Biochemist: The target is an IS200/IS605 family transposase from Bacillota.

Target sequence: MSYRTNRHSCYDLEYHLVVVTKYRHPVINGAFKDRLTELTYRIFEENFQCYVNEVNTDKDHIHILFEAPPQVALSSLVCSYKTVTARLLRKEFAEYLAPFYWKPYLWSRSYFVCTVSERNHELITEYIRNQRNKEKG

Starting antibody Fv: VH: QVQLKQSGAELVRPGASVKLSCKASGYPFTYFYMNWLKKRPGQGLEWIARIDPEDGKTYYNENFKDKATLTAEKSSSNVYMQLSSLTSEDSAVYFCARMRPPKPFLRLRSLAVWGTGTTVTVSS VL: DIVMTQSQKFMSTSGGDRVSITCKTSQNVDDDVAWFQQKPGQSPKLLIYSASRRKTGVSDRFTGSGSGTEFIFTISYAQSEDLADYFCHQIYSDPLTFGAGTKLELK

Co-folded model of the target and the binder:
């Protein structure tokens, strides 16, 4: 088969998405982390026809570098991502999450999305720092 | 985190066969194509073949169709390339490289993720 | 097969200068050309795709241009870490083909 591209899009925008765990509980570890990573690729690639370029996690947040076709509404993608991952992970890791969440939570209500640039790396860092300060009492 | 780890160097005799491996980690194995490429000193890279690990479908460079055979093992996230009837012309460094399938409106980035390379030396 | 021709096998730099490498194709490949850097004992590193798109994380000193049958790769301010092989590549059609490379050396 010829691996031929026909018409290339004029769009070449790469996005950052950062999503933070509710109350910044450090739950993104081990098997939970592995499953979250797998679901991230599935939702973005299969359900929304995106390209996932990088997935980076810390204990309390996930950072996704991705490209999306122009017809994808980013707010719909993020809403679906949070909803689907929360539902599946809370079911699959119920005992693991029980000490952290006694209500049906996983993610903070907010998220951060921006295009890729040097300035946006600074904004991402500031966003993550501000979420830590907000959630810690 | 995404890694393609290739098997170690091979020293083989003419006429023998060798099976090279490429272990993928850090991403869903079946979501991306895997290519194999050959590099000899003083020559450009040569594309050997591509496999879709989802269904095992393969696409070969005509020049390598009687030389190389690609397989994929989903359970271990491995792609294999067997080289048969080795000659001195097969002495090279062989790379695996991940390729994303085309999607509408998105640009292909070609071969952005590469394995570490495996040196094959055919001596006699 | 689409032949990718880099006419310069070697290029020299004194450092700080502008270096341009040309790649010609035997037929139209639209903008389906990529440029790679390879250092001895290392895997190729993708720098430019779609003729002119820089991969995220690649220095803005590296640029690409062209379409159709002629493509140019430019290093705007060559540095010692840029000493490597550079080669073009097309993904327009199978078999995927590559230029023979241009080695950037210190003068």
């Amino acid at each position: 088969m010829s691996y031929r591209t026909n018409r290339h899009s004029c769009y070449d925008l790469e996005y950052h998405l950062v999503v933070v765990t509710k109350y910044r509980h450090p739950v993104i570890n081990g098997a939970f982390k592995d499953r979250l990573t797998e679901l991230t690729y599935r939702i973005f690639e299969e359900n929304f026809q995106c390209y996932v370029n990088e997935v980076n996690t810390d204990k309390d947040h996930i950072h996704i570098l991705f490209e999306a076709p122009p017809q994808v509404a980013l707010s719909s993608l993020v809403c679906s991502y949070k909803t689907v991952t929360a539902r599946l992970l809370r079911k699959e890791f119920a005992e693991y999450l029980a000490p952290f969440y006694w209500k049906p939570y996983l993610w903070s209500r907010s998220y951060f999305v921006c295009t890729v640039s040097e300035r946006n790396h600074e904004l991402i860092t500031e966003y993550i720092r501000n979420q830590r300060n907000k959630e810690k009492g | 985190q995404v890694q393609l780890k290739q098997s170690g160097a091979e020293l083989v005799r003419p006429g023998a066969s060798v099976k090279l491996s490429c272990k993928a980690s850090g991403y869903p194995f079946t979501y991306f194509y895997m290519n194999w490429l050959k590099k000899r000193p003083g020559q450009g890279l040569e594309w050997i073949a591509r496999i879709d690990p989802e269904d095992g479908k393969t696409y070969y460079n005509e020049n390598f169709k009687d030389k190389a055979t690609l397989t994929a093992e989903k359970s271990s996230s491995n792609v294999y390339m067997q080289l048969s009837s080795l000659t001195s012309e097969d002495s090279a460094v062989y790379f695996c490289a991940r390729m994303r399938p085309p999607k509408p409106f998105l640009r292909l980035r070609s071969l952005a993720v590469w394995g570490t390379g495996t040196t094959v030396t055919v001596s006699s | 097969d689409i032949v990718m021709t880099q006419s310069q096998k070697f290029m020299s730099t004194s450092g700080g200068d502008r270096v341009s490498i040309t790649c010609k194709t035997s037929q139209n490949v639209d903008d389906d050309v990529a440029w790679f850097q390879q250092k001895p004992g290392q895997s190729p590193k993708l720098l430019i795709y779609s003729a002119s798109r820089r991969k995220t994380g690649v220095s803005d000193r590296f640029t690409g241009s062209g379409s159709g049958t002629e493509f140019i790769f430019t290093i705007s301010y060559a540095q010692s870490e840029d000493l490597a092989d550079y080669f073009c590549h097309q993904i327009y059609s199978d078999p995927l083909t590559f230029g023979a490379g241009t080695k950037l050396e210190l003068k």

Structural biologist: Every structure and every effect on binding we discuss comes from computation, not from experiment.

Biochemist: Numbering sequentially along each chain, is light Asp31Ser bad news for binding?

Structural biologist: No, the prediction is neutral. Light Asp31, in CDR-L1, has no consistent contact with the target, and neither does the serine. Its negative charge probably contributes little there. The starting sequence remains the working design.

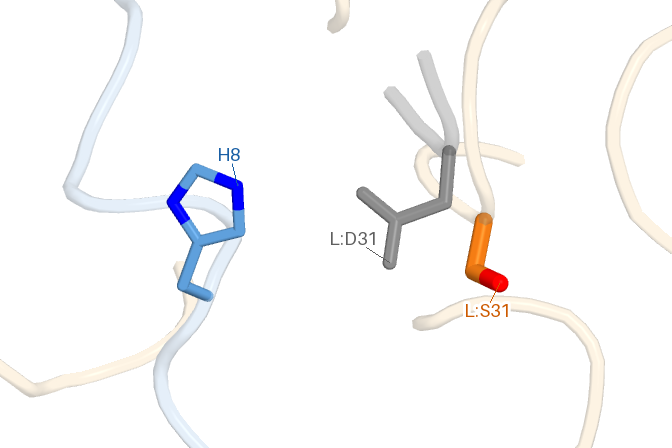
Light Asp31Ser with target His8, showing the old side chain in gray, the new one in orange and the target in blue. Only one of the repeated predictions is pictured each time, with dashes for its possible hydrogen bonds; the text goes by what most predictions agree on, which may be fewer bonds.

Biochemist: How would you describe the impact of light Ser93Phe?

Structural biologist: Negligible, going by the prediction. In CDR-L3, the serine only grazes target Ser2, whereas the phenylalanine lies against target Ser2, Tyr3 and Arg4. Light Asp32 and the backbone of heavy Leu108 also gain hydrogen bonds to target Asn6. But heavy Tyr33, Met99 and Pro102 all lose their hold on target Tyr3, so gains and losses may cancel. The swap is not kept.

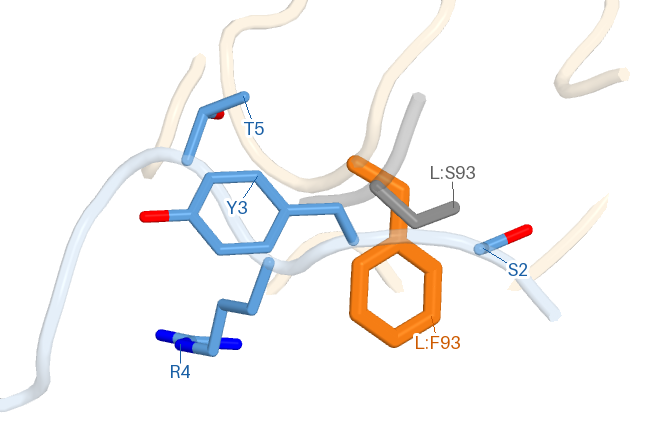
Light Ser93Phe with target Ser2, Tyr3, Arg4 and Thr5.

Biochemist: Up, down or flat: how does the heavy Arg109Tyr variant affect binding?

Structural biologist: Down, and the predicted drop is large. In the working design, this CDR-H3 arginine forms salt bridges with target Glu14 and Glu67. The variant cannot be placed reliably on the target, so its contacts are unknown. A stiff, uncharged ring is plausibly a poor substitute for a flexible, positive side chain near those acids. Arginine stays.

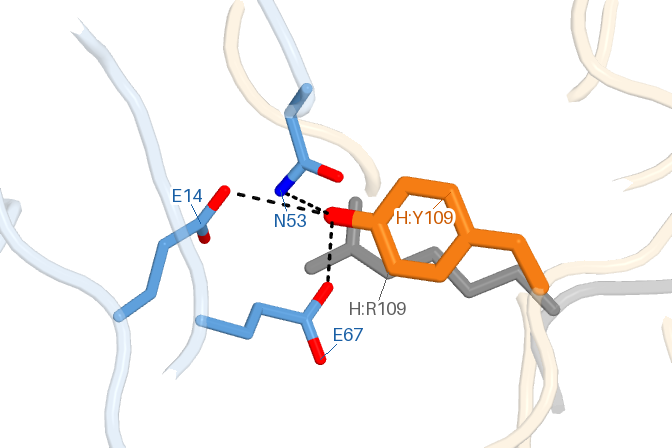
Heavy Arg109Tyr with target Glu14, Asn53 and Glu67.

Biochemist: Characterise the binding outcome of heavy Leu108Ile.

Structural biologist: Essentially unchanged binding, as modelled. This CDR-H3 leucine rests against target Tyr3. Isoleucine preserves that contact and also reaches target Thr5. The side chains are alike in size and greasiness, and the added contact apparently buys little. The working design keeps leucine.

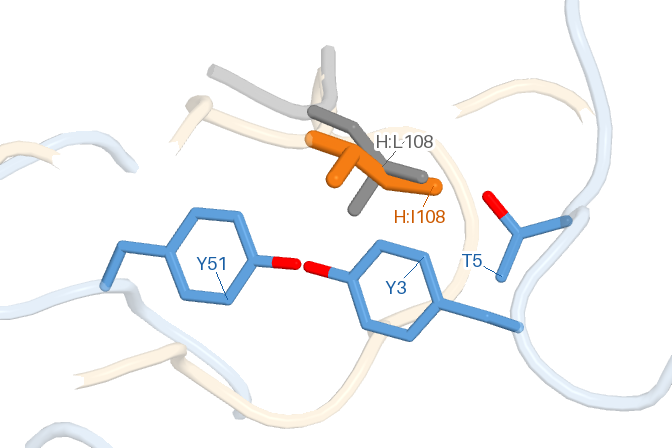
Heavy Leu108Ile with target Tyr3, Thr5 and Tyr51.

Biochemist: Is heavy Pro28Phe a neutral change as far as binding goes?

Structural biologist: No, it's predicted to be detrimental. The proline, in CDR-H1, sits against Tyr41 on a target helix. With phenylalanine, no dependable arrangement of the complex emerges. Proline both restrains the backbone and offers a compact surface to an aromatic ring, and the bulkier replacement may upset either role. Proline is retained.

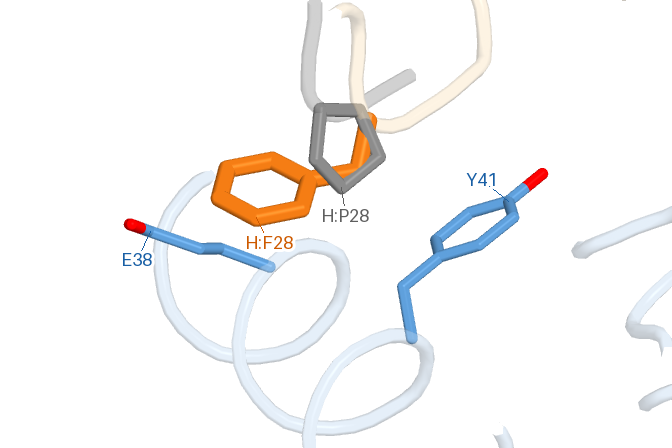
Heavy Pro28Phe with target Glu38 and Tyr41.

Biochemist: Frankly, is heavy Arg107Leu bad news for binding?

Structural biologist: No, good news: predicted binding rises sharply. The arginine, in CDR-H3, hydrogen-bonds to the backbone of target Ser9. Leucine instead nestles against target Asp12 and the strand residues Leu13 and Glu67, and its backbone hydrogen-bonds to that glutamate.

The antibody also shifts on the target. Heavy Pro102 meets target Met1, heavy Leu108 meets target Asn53, and the backbone hydrogen bond to target Tyr51 passes from heavy Pro101 to heavy Pro104. Meanwhile, heavy Tyr31 leaves target Arg42, and heavy Tyr33 leaves target Tyr3. My inference is that a shorter, nonpolar side chain lets the loop settle against the target's strands. This variant becomes the working design.

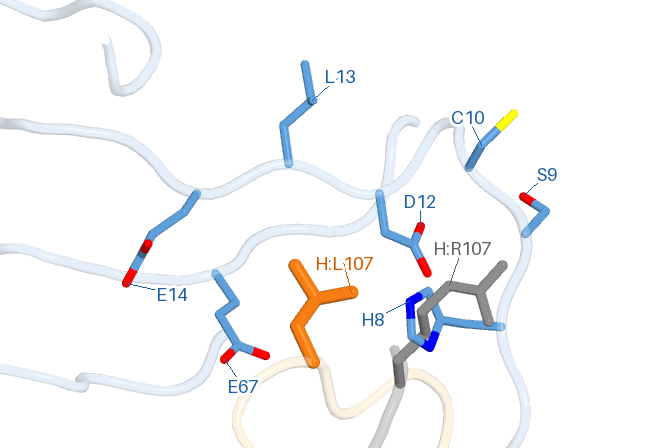
Heavy Arg107Leu with target residues including Ser9, Asp12, Leu13 and Glu67.

Biochemist: What impact would you expect from heavy Pro101Arg?

Structural biologist: A negative one, according to the prediction. Proline and arginine alike only skim target Tyr3 from this CDR-H3 position, but the neighbouring heavy Pro102 loses its contact with target Met1. That suggests heavy Pro101 helps by shaping the loop for its neighbours, so it stays.

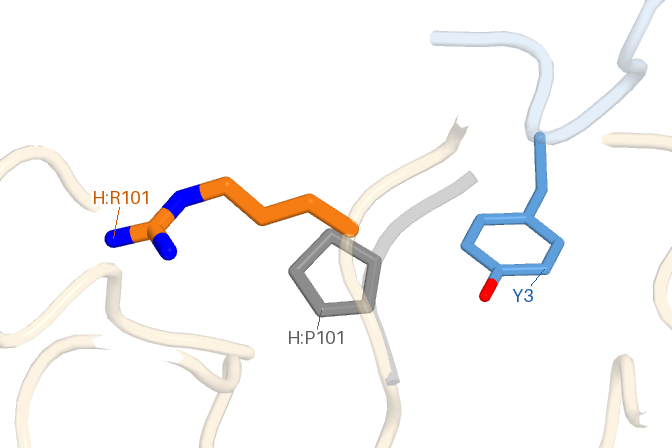
Heavy Pro101Arg with target Tyr3.

Biochemist: Does binding go up, go down or stay flat with heavy Arg109His?

Structural biologist: Down, by a wide computed margin. In the working design's shifted pose, heavy Arg109 no longer makes its original salt bridges. It leans on target Tyr3 and lies near the similarly charged target Arg7.

Histidine hydrogen-bonds to target Glu67, and the antibody moves again. Some starting contacts return, including heavy Tyr31 with target Arg42. However, heavy Leu107 loses target Leu13, heavy Pro102 loses target Met1, and the backbone bond to target Tyr51 reverts from heavy Pro104 to heavy Pro101. The new hydrogen bond seems not to repay those losses, and the swap is dropped.

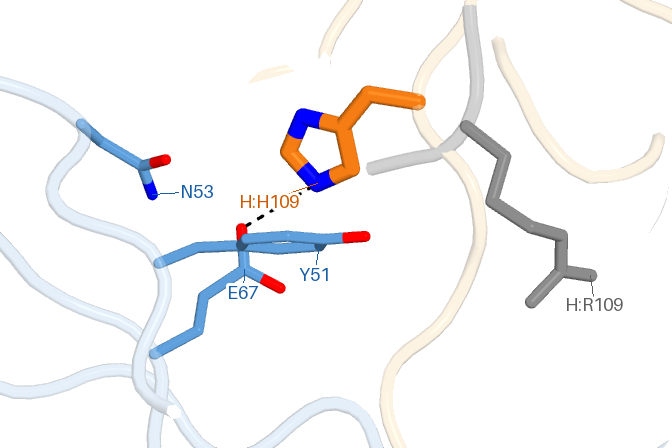
Heavy Arg109His, with the old binder laid onto the new pose beside target Tyr51, Asn53 and Glu67.

Biochemist: How would you characterise the outcome of heavy Met99Glu?

Structural biologist: Severely impaired binding is the prediction. This methionine, near the start of CDR-H3, presses against target Tyr3, while the glutamate variant has no trustworthy placement. Methionine's pliable, nonpolar side chain suits an aromatic neighbour, and a carboxylate would probably be costly to pull out of water there. Methionine remains.

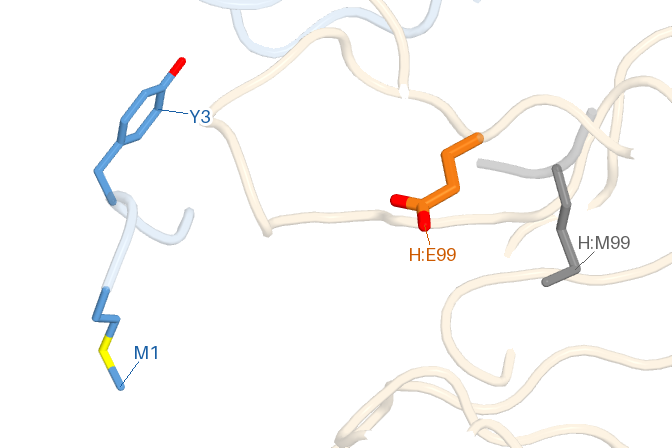
Heavy Met99Glu with target Met1 and Tyr3.

Biochemist: Is heavy Arg100Met neutral for binding?

Structural biologist: No, it's modelled as highly detrimental. In the working design, this CDR-H3 arginine forms a salt bridge with target Glu45, lies along target Tyr51 and hydrogen-bonds to the backbone of target Val52. The variant's position is too uncertain to read contacts from. Methionine could mimic arginine's nonpolar stem but not its charged, hydrogen-bonding tip, so the tip is probably what matters. Arginine is kept.

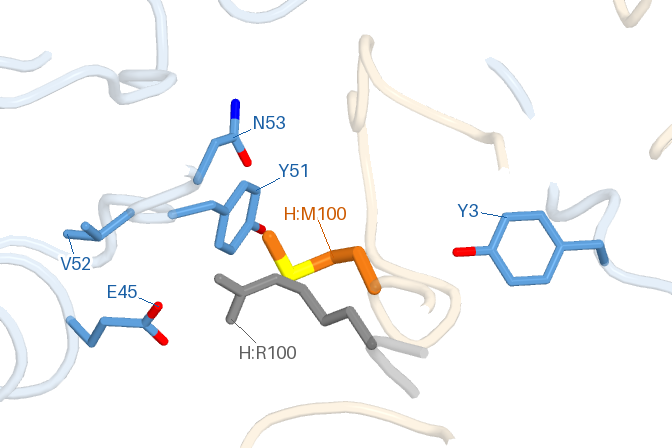
Heavy Arg100Met with target Tyr3, Glu45, Tyr51, Val52 and Asn53.

Biochemist: Plainly put, is heavy Tyr31His bad news for binding?

Structural biologist: Yes, predicted binding suffers. From CDR-H1, the tyrosine covers Tyr41, Glu45 and Glu46 on the target helix and hydrogen-bonds to target Glu46. Histidine only brushes those glutamates, and heavy Leu107 also slips off target Leu13. The smaller ring probably lacks the reach to span the helix surface and make that bond. Tyrosine stays.

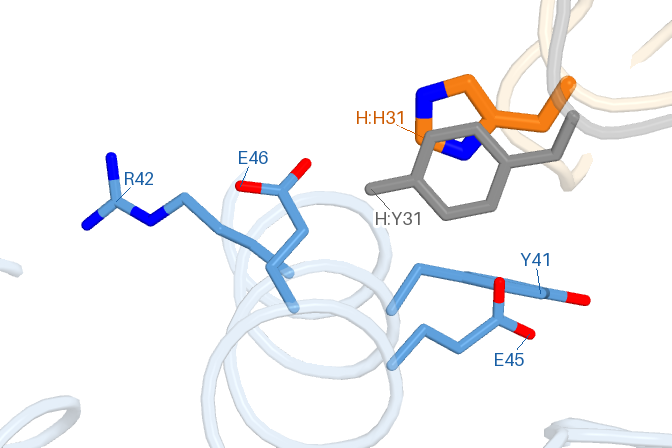
Heavy Tyr31His with target Tyr41, Arg42, Glu45 and Glu46.

Biochemist: How would you describe the impact of heavy Phe105Arg on binding?

Structural biologist: Positive, going by the prediction. The phenylalanine, in CDR-H3, rests on target His8, whereas arginine forms a salt bridge with Asp12 in a target loop. Heavy Arg98 also gains a hydrogen bond to the backbone of target Asn53. Pairing with the aspartate appears more useful than the aromatic contact, though the bond gained elsewhere may contribute. This swap joins heavy Arg107Leu in the working design.

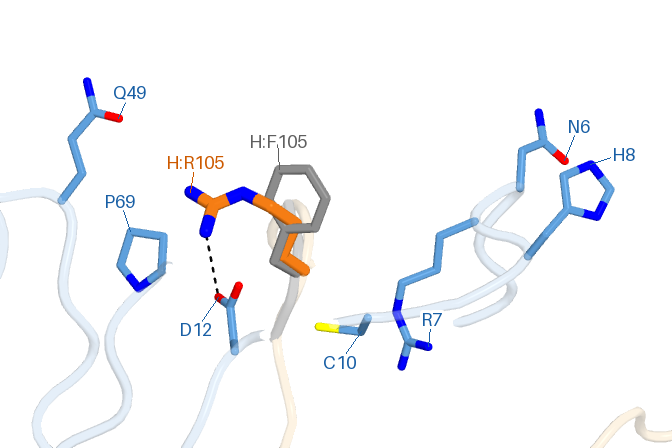
Heavy Phe105Arg with target residues including His8, Asp12, Gln49 and Pro69.

Biochemist: Up, down or flat for the heavy Leu106Ala variant?

Structural biologist: Down, as computed. Both leucine and alanine touch target Tyr51 from this CDR-H3 position, so the contacts alone don't explain the decline. Alanine may simply bury less of the ring. The working design retains leucine.

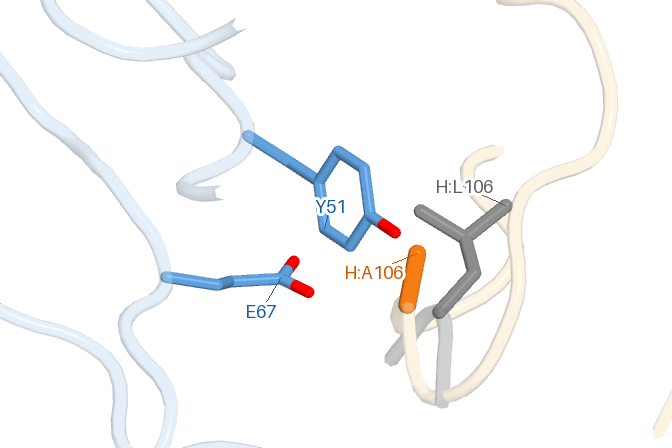
Heavy Leu106Ala with target Tyr51 and Glu67.

Biochemist: Characterise the outcome of heavy Arg109His, now with heavy Arg105 in place.

Structural biologist: Impaired binding, the prediction says. Heavy Arg109 still sits near target Arg7. Histidine instead lies against target Arg4, and heavy Leu107 again loses target Leu13. Relieving an apparent repulsion therefore isn't enough. Since tyrosine also fares badly here, ring-shaped side chains may suit this loop less well than a flexible arginine, although the arginine's own contacts don't show why. The swap is not kept.

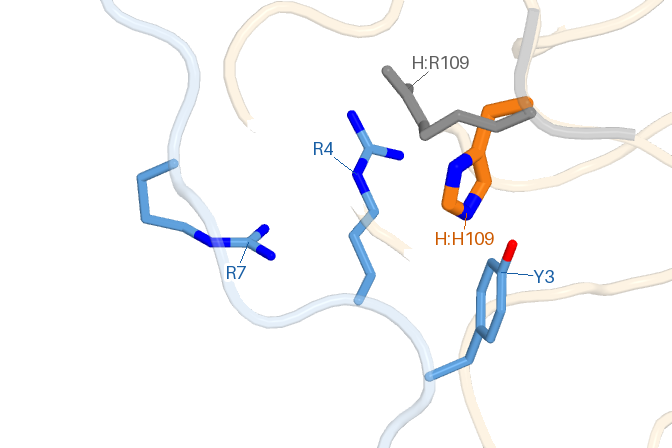
Heavy Arg109His with target Tyr3, Arg4 and Arg7.

Biochemist: Which design comes out best overall?

Structural biologist: The one carrying heavy Phe105Arg/Arg107Leu. It is predicted to bind far better than the start, with moderate confidence in the modelled interface.

Its sequence: VH: QVQLKQSGAELVRPGASVKLSCKASGYPFTYFYMNWLKKRPGQGLEWIARIDPEDGKTYYNENFKDKATLTAEKSSSNVYMQLSSLTSEDSAVYFCARMRPPKPRLLLRSLAVWGTGTTVTVSS VL: DIVMTQSQKFMSTSGGDRVSITCKTSQNVDDDVAWFQQKPGQSPKLLIYSASRRKTGVSDRFTGSGSGTEFIFTISYAQSEDLADYFCHQIYSDPLTFGAGTKLELK

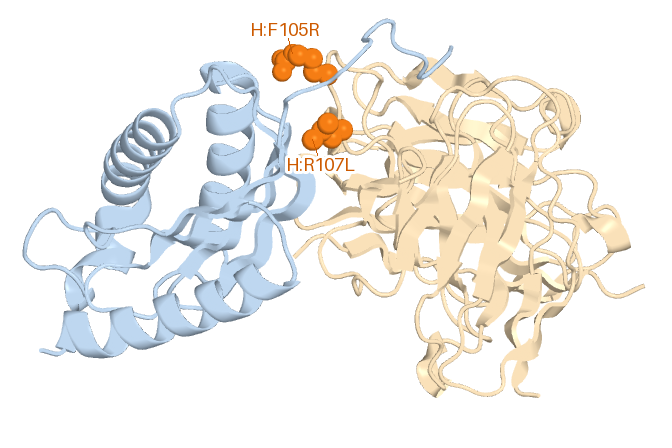
The whole final complex, with the target in pale blue, the binder in pale orange and the heavy Phe105Arg/Arg107Leu side chains as orange spheres.

Biochemist: So what does this target want from a binder?

Structural biologist: The predictions favor an interface led by CDR-H3, combining nonpolar contact with well-placed positive charge. That means leucine at heavy 107 against target Leu13 and Glu67, leucine over alanine at heavy 106 against target Tyr51, and methionine at heavy 99 against target Tyr3. Arginines suit heavy 100 and 105, where they pair with target Glu45 and Asp12 respectively. On the target helix around Tyr41, the preference is for a compact proline at heavy 28 and a tyrosine at heavy 31 that can reach target Glu46.

They also favor keeping heavy Pro101 and Arg109, whose direct contacts understate their apparent value. Avoid an acid at heavy 99, loss of the charged tip at heavy 100, and tyrosine or histidine at heavy 109. The swaps at light 31, light 93 and heavy 108 make little predicted difference, even where they add contacts. Judge each swap across the whole interface, and be wary of any that draws heavy Leu107 away from target Leu13.